# Designing a minibinder for an Actinomycetes HEPN domain-containing protein

Target sequence: MTRRAARFVDRRSTIRKQLAEIDSIILLAGETDELVARGYLEQFAVVRLSGFIESSVGHMVHGYLEENAAYRVRSFGKRQTERLPSMSPENLEQLVSSFDSDWAATLTEYLARDENRQTLSNLIGARHALAHGSATNVSGSLLRQYHRVAESIVQLLEDMFLPLKKA

Starting minibinder: YDDEYSEIAEELYELALKVIKKALKVKNGDGEEARALQIAIILAKMLLDGDDDSGFKEIEINLIRKIIKVLKKQVEKKAKK

Structure prediction before any mutation:
């Protein structure tokens, strides 16, 4: 395994660990009979899923820069992406298009399927509502939809930014 | 890391120990005590492992405090049975 591939495996592993922890919270929320605790756990899962997408994109951008950019370009690029915006569909498309228009087209095609765009938009909106103190009811089935979209978006982007095979 | 994050992690750890101690005394964790323990452990782990992210925000911390409060009451209620 090359050093590049090993570094990409390490970043992918960190991303998967974070997602597994959130999946455990979602599972435990569904098994929690006390409604107040379940509600807080569900809200926490929304916040963490939104943050997971942002953190994962950060890992992917930084991993890509580490392997593909000259040292000073890498340093500058990491600094410019140190604080990412919320990963709404529009912000995510804008970020990906700044790297590659074909990658952006692939992402847009994914977002057009199975209500993925609306699901991601709803996740980001729910997180914003919680941050402003609005009550947000989140069902277990809705959390499963959010988790599915977060996982598949991250998998799609990992194949772009952290490829295990150099094409 | 922030002292506030360390304090919350300590509270989660103490909750987990309280659940374990009670389960040993009663000879059996019912499903709700086991869930409270699992929740406390996972939340504590997430707090302690989040060093290269933008970190927990105030909303996450506030939610964790609320979760701890409810779980502590649940565990205490069972112990008084």
């Amino acid at each position: 395994m090359t050093r590049r591939a090993a570094r990409f495996v390490d970043r992918r592993s960190t991303i998967r660990k974070q997602l597994a922890e959130i999946d455990s919270i979602i599972l435990l929320a569904g098994e929690t009979d006390e409604l107040v605790a379940r509600g807080y756990l569900e809200q926490f899962a929304v916040v963490r899923l939104s943050g997971f997408i942002e953190s994962s994109v950060g890992h992917m951008v930084h991993g890509y820069l580490e392997e593909n950019a000259a040292y000073r370009v890498r340093s500058f690029g990491k600094r410019q992406t140190e604080r990412l915006p919320s990963m709404s569909p529009e912000n995510l498309e804008q970020l990906v298009s700044s790297f590659d228009s074909d990658w952006a087209a692939t992402l847009t095609e994914y977002l057009a399927r199975d209500e993925n765009r609306q699901t991601l938009s709803n996740l980001i909106g729910a997180r914003h509502a919680l941050a402003h103190g609005s009550a947000t009811n989140v069902s277990g089935s809705l959390l499963r939809q959010y988790h599915r979209v977060a996982e598949s978006i991250v998998q799609l982007l990992e194949d772009m930014f952290l490829p295990l095979k150099k094409a | 890391y922030d002292d506030e994050y360390s304090e919350i992690a300590e509270e989660l750890y103490e909750l987990a120990l309280k659940v374990i101690k009670k389960a040993l005394k009663v000879k059996n964790g019912d499903g709700e005590e086991a869930r409270a323990l699992q929740i406390a452990i996972i939340l504590a782990k997430m707090l302690l492992d989040g060093d290269d992210d933008s970190g927990f925000k105030e909303i996450e911390i506030n939610l964790i405090r609320k979760i701890i409060k409810v779980l502590k009451k649940q565990v205490e209620k069972k112990a008084k049975k």

All structures and outcomes below are computer predictions, not measurements.

## Candidate 1: I39L and E60D

Problem: Binder I39, on helix 2, rests against target L28 and L41. E60, on helix 3, meets target F44 and V47 and forms a salt bridge with R48. How do these conservative replacements fare?

Solution: The candidate badly underperforms the start in silico, and no reliable complex emerges. Leucine's different branching or aspartate's shorter reach may spoil the fit.

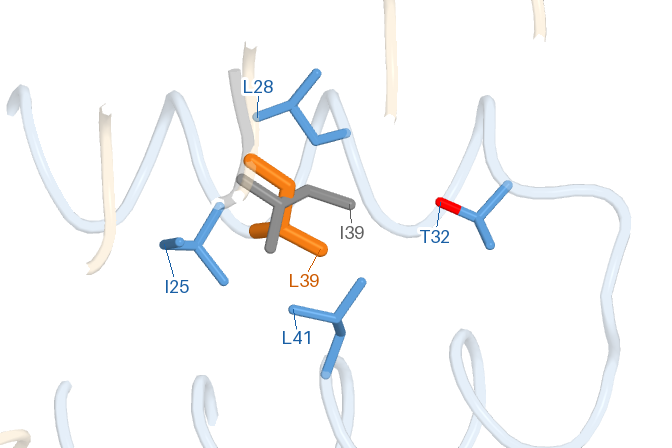
I39L overlaid on the earlier pose near target L28 and L41, with the old side chain gray, the new orange and the target blue. In every panel, a dashed line is a polar contact in that particular model; a bond that most other predictions lack is treated as absent in the text.

## Candidate 2: I42L and K57S

Problem: Binder I42, on helix 2, contacts target I25, while loop residue K57 grazes target R127. What do leucine and serine do?

Solution: Computed binding goes up, making this the running best. L42 spans target S24, I25 and L28, S57 brushes V47, and binder R35 gains a salt bridge to target E31. Broader packing may help, as may removing a positive charge near R127.

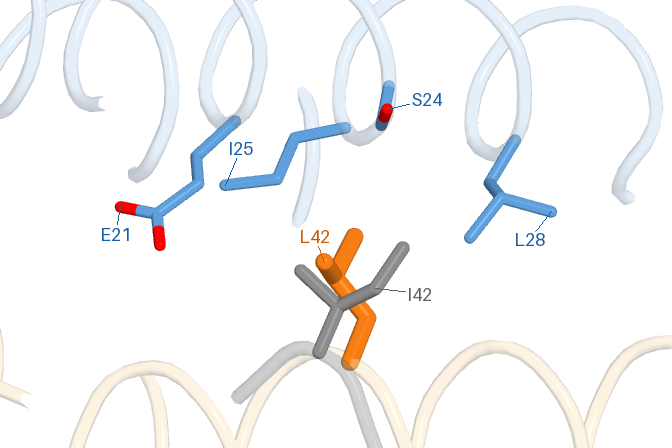
I42L beside target S24, I25 and L28.

## Candidate 3: A40S and E60D

Problem: Binder A40, on helix 2, has no lasting target contact, and E60 bridges to target R48. What follows from adding a hydroxyl and shortening the acid?

Solution: The pair is predicted to be harmless but no help, and is not kept. D60 retains target F44 and the salt bridge but loses V47. This tolerance points to I39L as the likelier trouble in candidate 1.

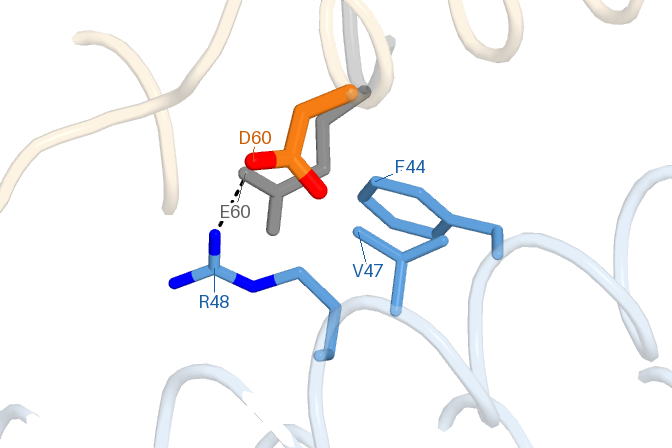
E60D beside target F44, V47 and R48.

## Candidate 4: M46F and D52S

Problem: Binder M46, on helix 2, lies among target E21, I25, F44 and R48, while loop residue D52 has no regular partner. How do a ring and a serine compare?

Solution: This candidate is predicted to bind worse. Both F46 and binder F56 lose target F44, suggesting that a rigid ring fits less well than flexible methionine.

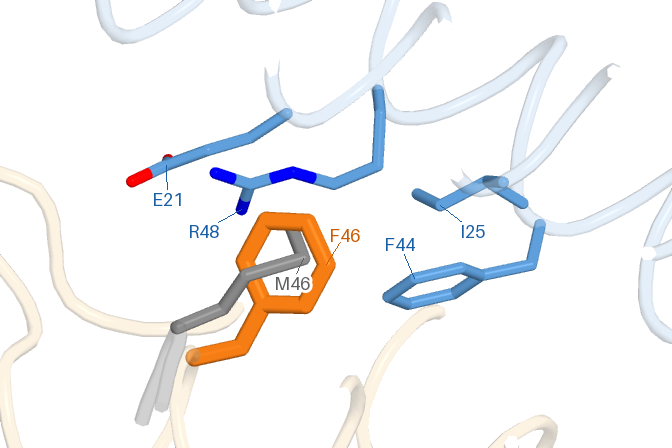
M46F among target E21, I25, F44 and R48.

## Candidate 5: R35A and E60T

Problem: Binder R35, on helix 2, touches target T32 and holds E31 by a salt bridge and a backbone hydrogen bond. E60 pairs with target R48. What happens with neutral replacements?

Solution: Computed binding drops steeply, leaving no dependable pose. Neither new residue can form a salt bridge, a plausible cause, though the two losses cannot be separated.

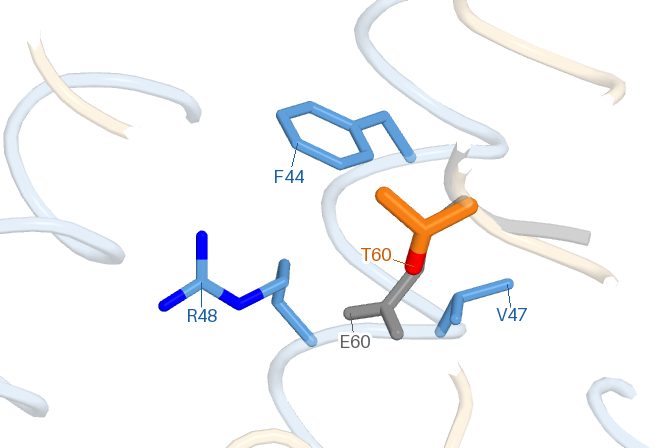
E60T near target F44, V47 and R48.

## Candidate 6: D52I and L63E

Problem: Binder D52 has no consistent partner, while L63, on helix 3, nestles against target Y40, Q43 and F44. What if the first turns hydrophobic and the second acidic?

Solution: The pair is predicted to be very harmful, and the binder's placement becomes uncertain. Burying a charge against aromatic rings is the likelier cost.

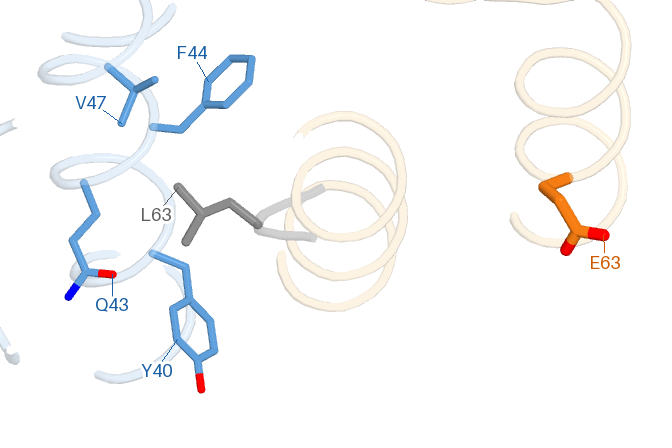
L63E overlaid on the earlier pose near target Y40, Q43 and F44.

## Candidate 7: G55S and E60D

Problem: Binder loop residue G55 skims target R48, the partner of E60. How do serine and aspartate perform?

Solution: Computed binding holds level, so the running best stays. Binder S55 still skims target R48 and D60 keeps its salt bridge, although binder R35 loses its own. Charge at position 60 seems to matter more than length.

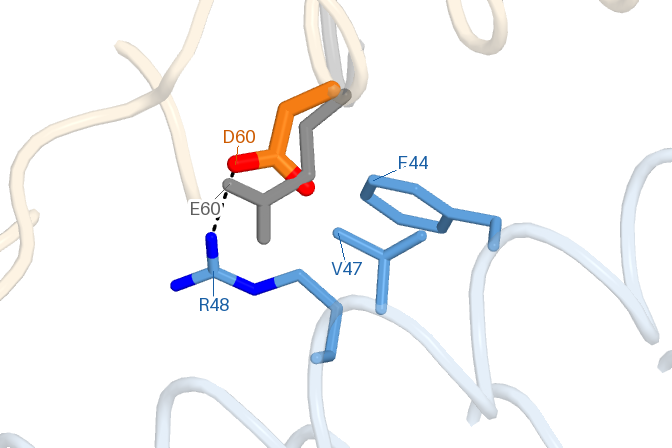
E60D with target F44, V47 and R48.

## Candidate 8: K66I and L71H

Problem: On binder helix 3, K66 leans on target Y40 and L71 lightly meets target A37. What do isoleucine and histidine change?

Solution: The candidate is predicted to bind far worse, with no trustworthy pose. Branched isoleucine may lie poorly along the tyrosine, or histidine may disturb the binder's own packing.

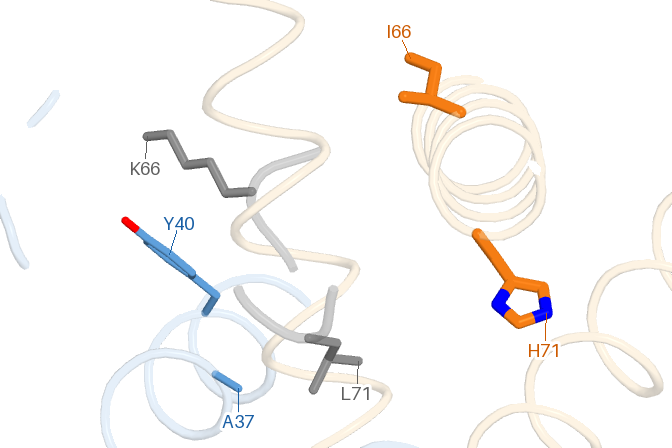
K66I and L71H overlaid on the earlier pose near target A37 and Y40.

## Candidate 9: D53S and F56Y

Problem: In the binder's loop, D53 grazes target S55 and H59, and F56 sits against target F44 and R48. What is the effect of two new hydroxyls?

Solution: Predicted binding hardly moves, and neither is kept. S53 drifts clear and Y56 loses target F44. New salt bridges, from binder D51 to target K17 and binder D52 to target R48, may compensate.

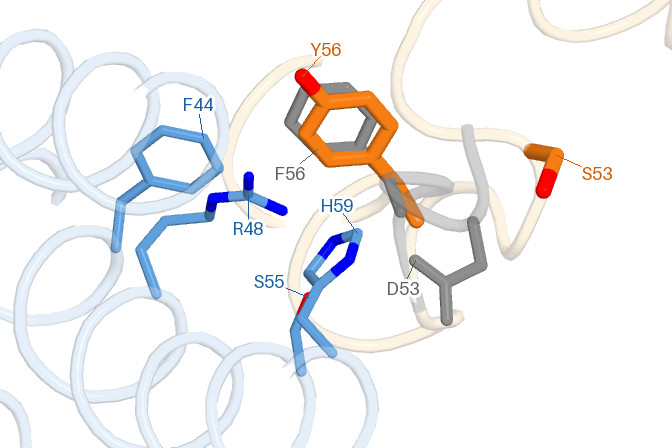
F56Y and D53S with target F44, R48, S55 and H59.

## Candidate 10: L42A and V70L

Problem: Binder L42 covers target S24, I25 and L28. V70, on helix 3, meets target V36, A37 and Y40. What if one shrinks and the other grows?

Solution: Computed binding goes down sharply. A42 scarcely reaches target I25 and L28, and L70 loses Y40. Packing thins at both sites, so either could be responsible.

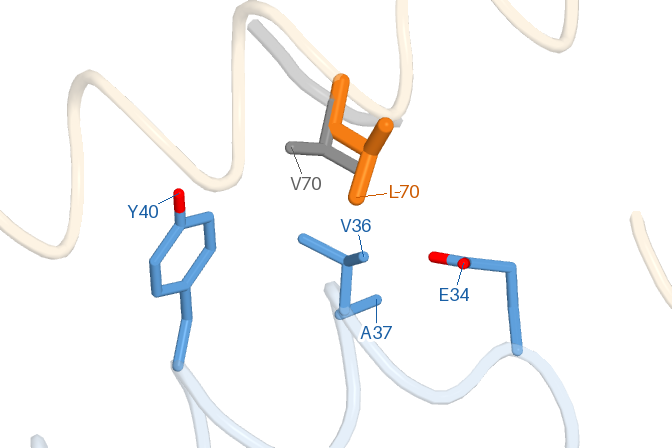
V70L near target V36, A37 and Y40.

## Candidate 11: L43Y and I64W

Problem: Binder L43, on helix 2, and I64, on helix 3, both press against target F44. How do aromatic replacements fare?

Solution: They underperform severely in silico, and no convincing complex forms. The rings probably crowd the space around target F44.

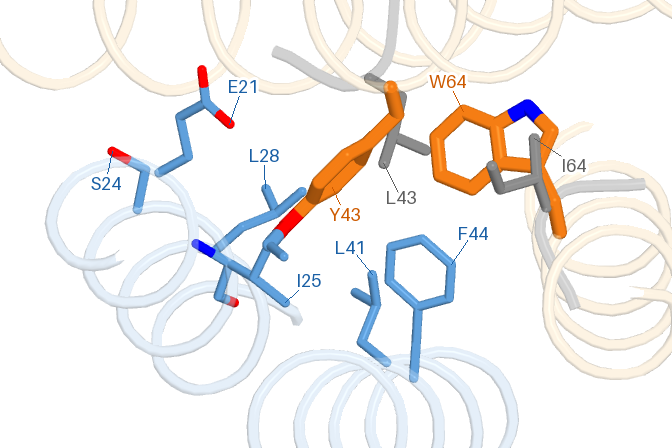
L43Y and I64W near target I25, L41 and F44.

## Candidate 12: D52A and L63I

Problem: Binder D52 lacks a stable partner, and L63 contacts target Y40, Q43 and F44. What do alanine and isoleucine bring?

Solution: Computed binding is essentially unchanged, and the running best stands. I63 keeps the same partners, suggesting that this site accepts either hydrophobic shape.

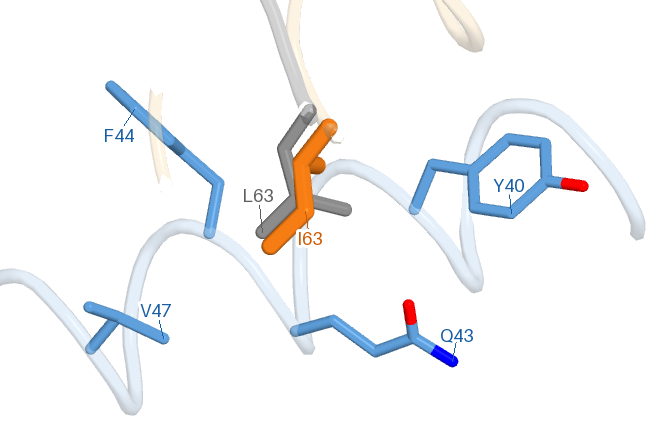
L63I against target Y40, Q43 and F44.

## Candidate 13: G31K and G50P

Problem: Neither binder G31, on helix 2, nor G50, in the loop, regularly touches the target. What comes of replacing these glycines?

Solution: The pair is predicted to be helpful and enters the running best. Contacts do not explain this, since neither new residue engages the target. Lysine may steady the helix, or proline may stiffen the loop.

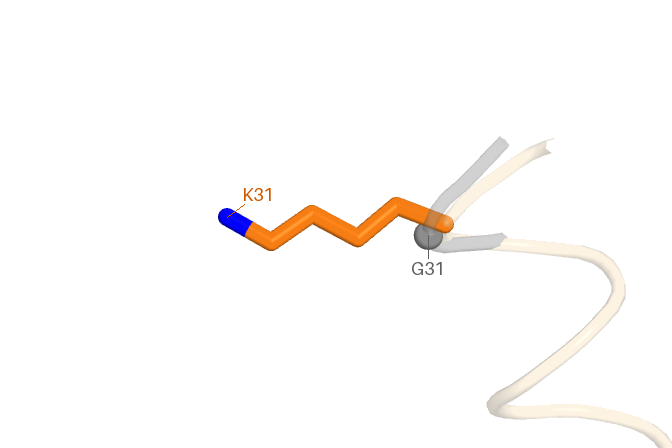
G31K, with no target residue close enough to draw.

## Candidate 14: L63P and L71A

Problem: Binder L63 sits against target Y40, Q43 and F44, and L71 just reaches target A37. How does helix 3 respond to proline and alanine?

Solution: Predicted binding plunges, and the pose becomes unreliable. Proline lacks the backbone NH a helix needs and probably distorts this one, though L71A may contribute.

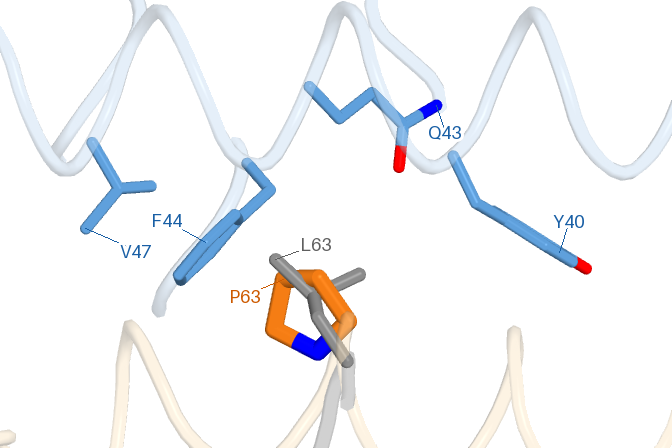
L63P near target Y40, Q43 and F44.

## Candidate 15: E32D and Q74L

Problem: Binder E32, on helix 2, hydrogen-bonds to the backbone of target D33, close to its like charge. Q74, on helix 3, touches target E34. What do aspartate and leucine do?

Solution: The candidate outperforms the running best in silico and replaces it. D32 loses the hydrogen bond and stays near target D33, but binder K31 now forms a salt bridge with that acid. L74 keeps target E34, while binder M46 leaves target E21. The new bridge may explain the gain, though neither replacement is tested alone.

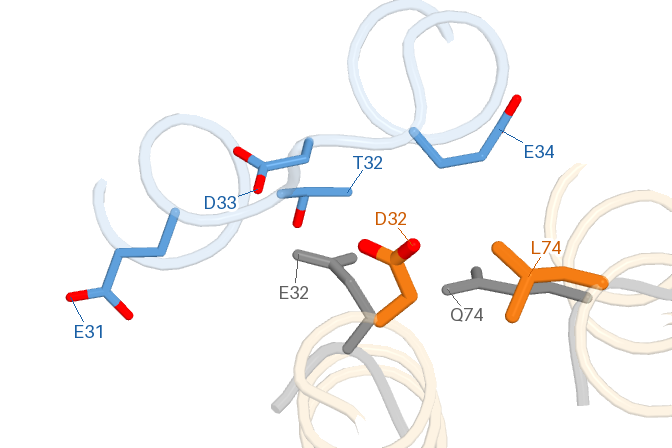
E32D and Q74L near target D33 and E34.

## Candidate 16: E33V and I39T

Problem: Binder E33, on helix 2, has no persistent target contact, while I39 meets target L28 and L41. How do valine and threonine compare?

Solution: Computed binding goes down. T39 keeps target L28 but loses L41. Together with candidate 1, this suggests the site prefers isoleucine's particular shape and hydrophobicity, although valine could also weaken the helix.

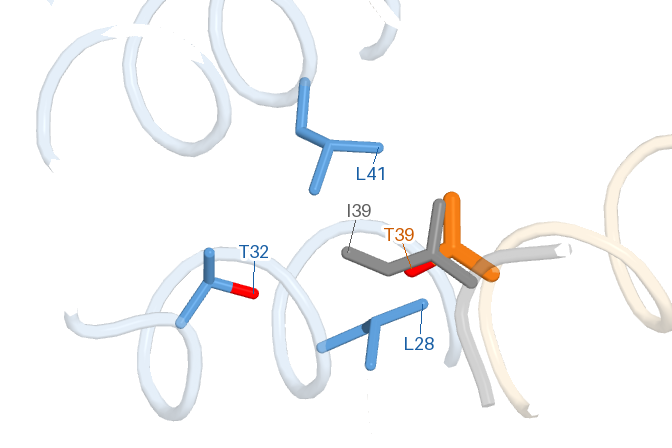
I39T near target L28 and L41.

## Candidate 17: D32E and I64N

Problem: Binder D32 sits near target D33, and I64 against target F44. What happens with glutamate restored and asparagine introduced?

Solution: The pair is predicted to be harmful. N64 only brushes target F44, and binder K31 loses its salt bridge to target D33. Either loss could account for the decline.

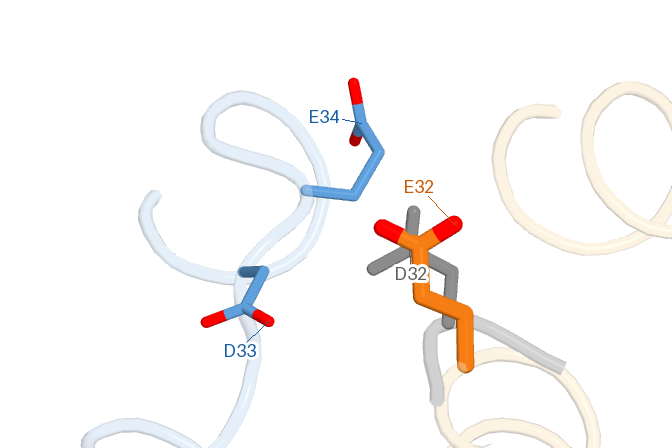
D32E near target D33 and E34.

## Candidate 18: K31N and K66M

Problem: Binder K31 pairs with target D33, and K66 lies along target Y40. What if both become neutral?

Solution: The candidate underperforms in silico. M66 still contacts target Y40, but N31 has no lasting partner, making the missing salt bridge the likelier cause.

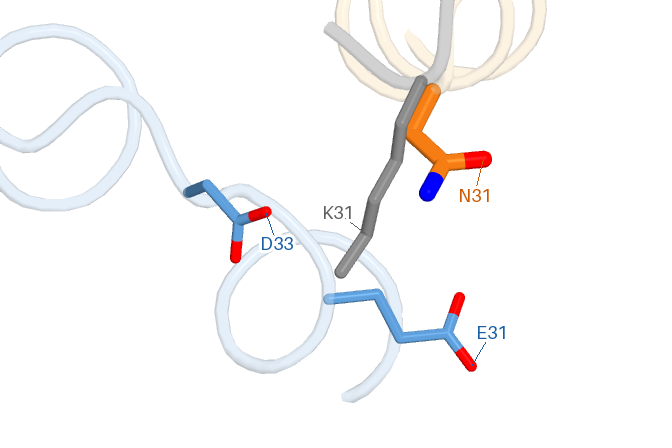
K31N near target E31 and D33.

## The final design

Candidate 15 is the overall best, carrying G31K, E32D, I42L, G50P, K57S and Q74L. It is predicted to bind far better than the start, with a confidently modelled interface.

Final sequence: YDDEYSEIAEELYELALKVIKKALKVKNGDKDEARALQIAILLAKMLLDPDDDSGFSEIEINLIRKIIKVLKKLVEKKAKK

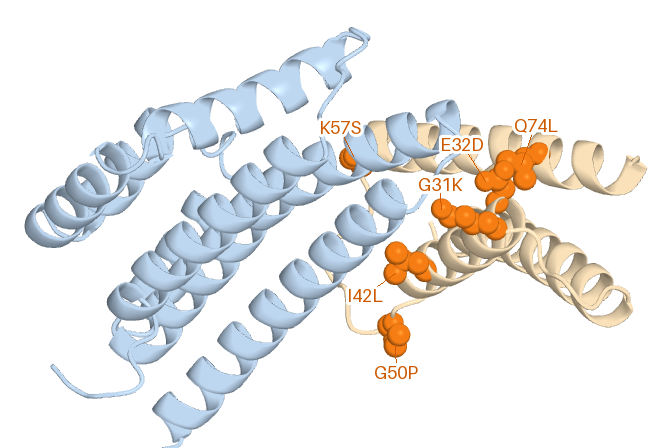
The final complex, with the target pale blue, the binder pale orange and changed side chains as orange spheres.

## What this target wants

The predictions favor a closely fitted hydrophobic center. Binder I39 and L42 cover the patch formed by target I25, L28 and L41. Binder L43, M46, F56, I64 and a leucine or isoleucine at 63 surround target F44, while K66, I67 and V70 line target Y40.

Around this center, they favor complementary charges: binder K31 for target D33, binder R35 for target E31, and either acid at binder position 60 for target R48. Binder D49 and D51 face target K17, and loop positions 52, 53 and 55 appear more forgiving.

Since replacements come in pairs, individual blame is inferred. The predictions nonetheless argue against bulky rings at binder positions 43, 46 and 64, charge or proline at 63, leucine or threonine at 39, shrinking 42, polarity at 64, and removing the salt bridges at 31, 35 and 60.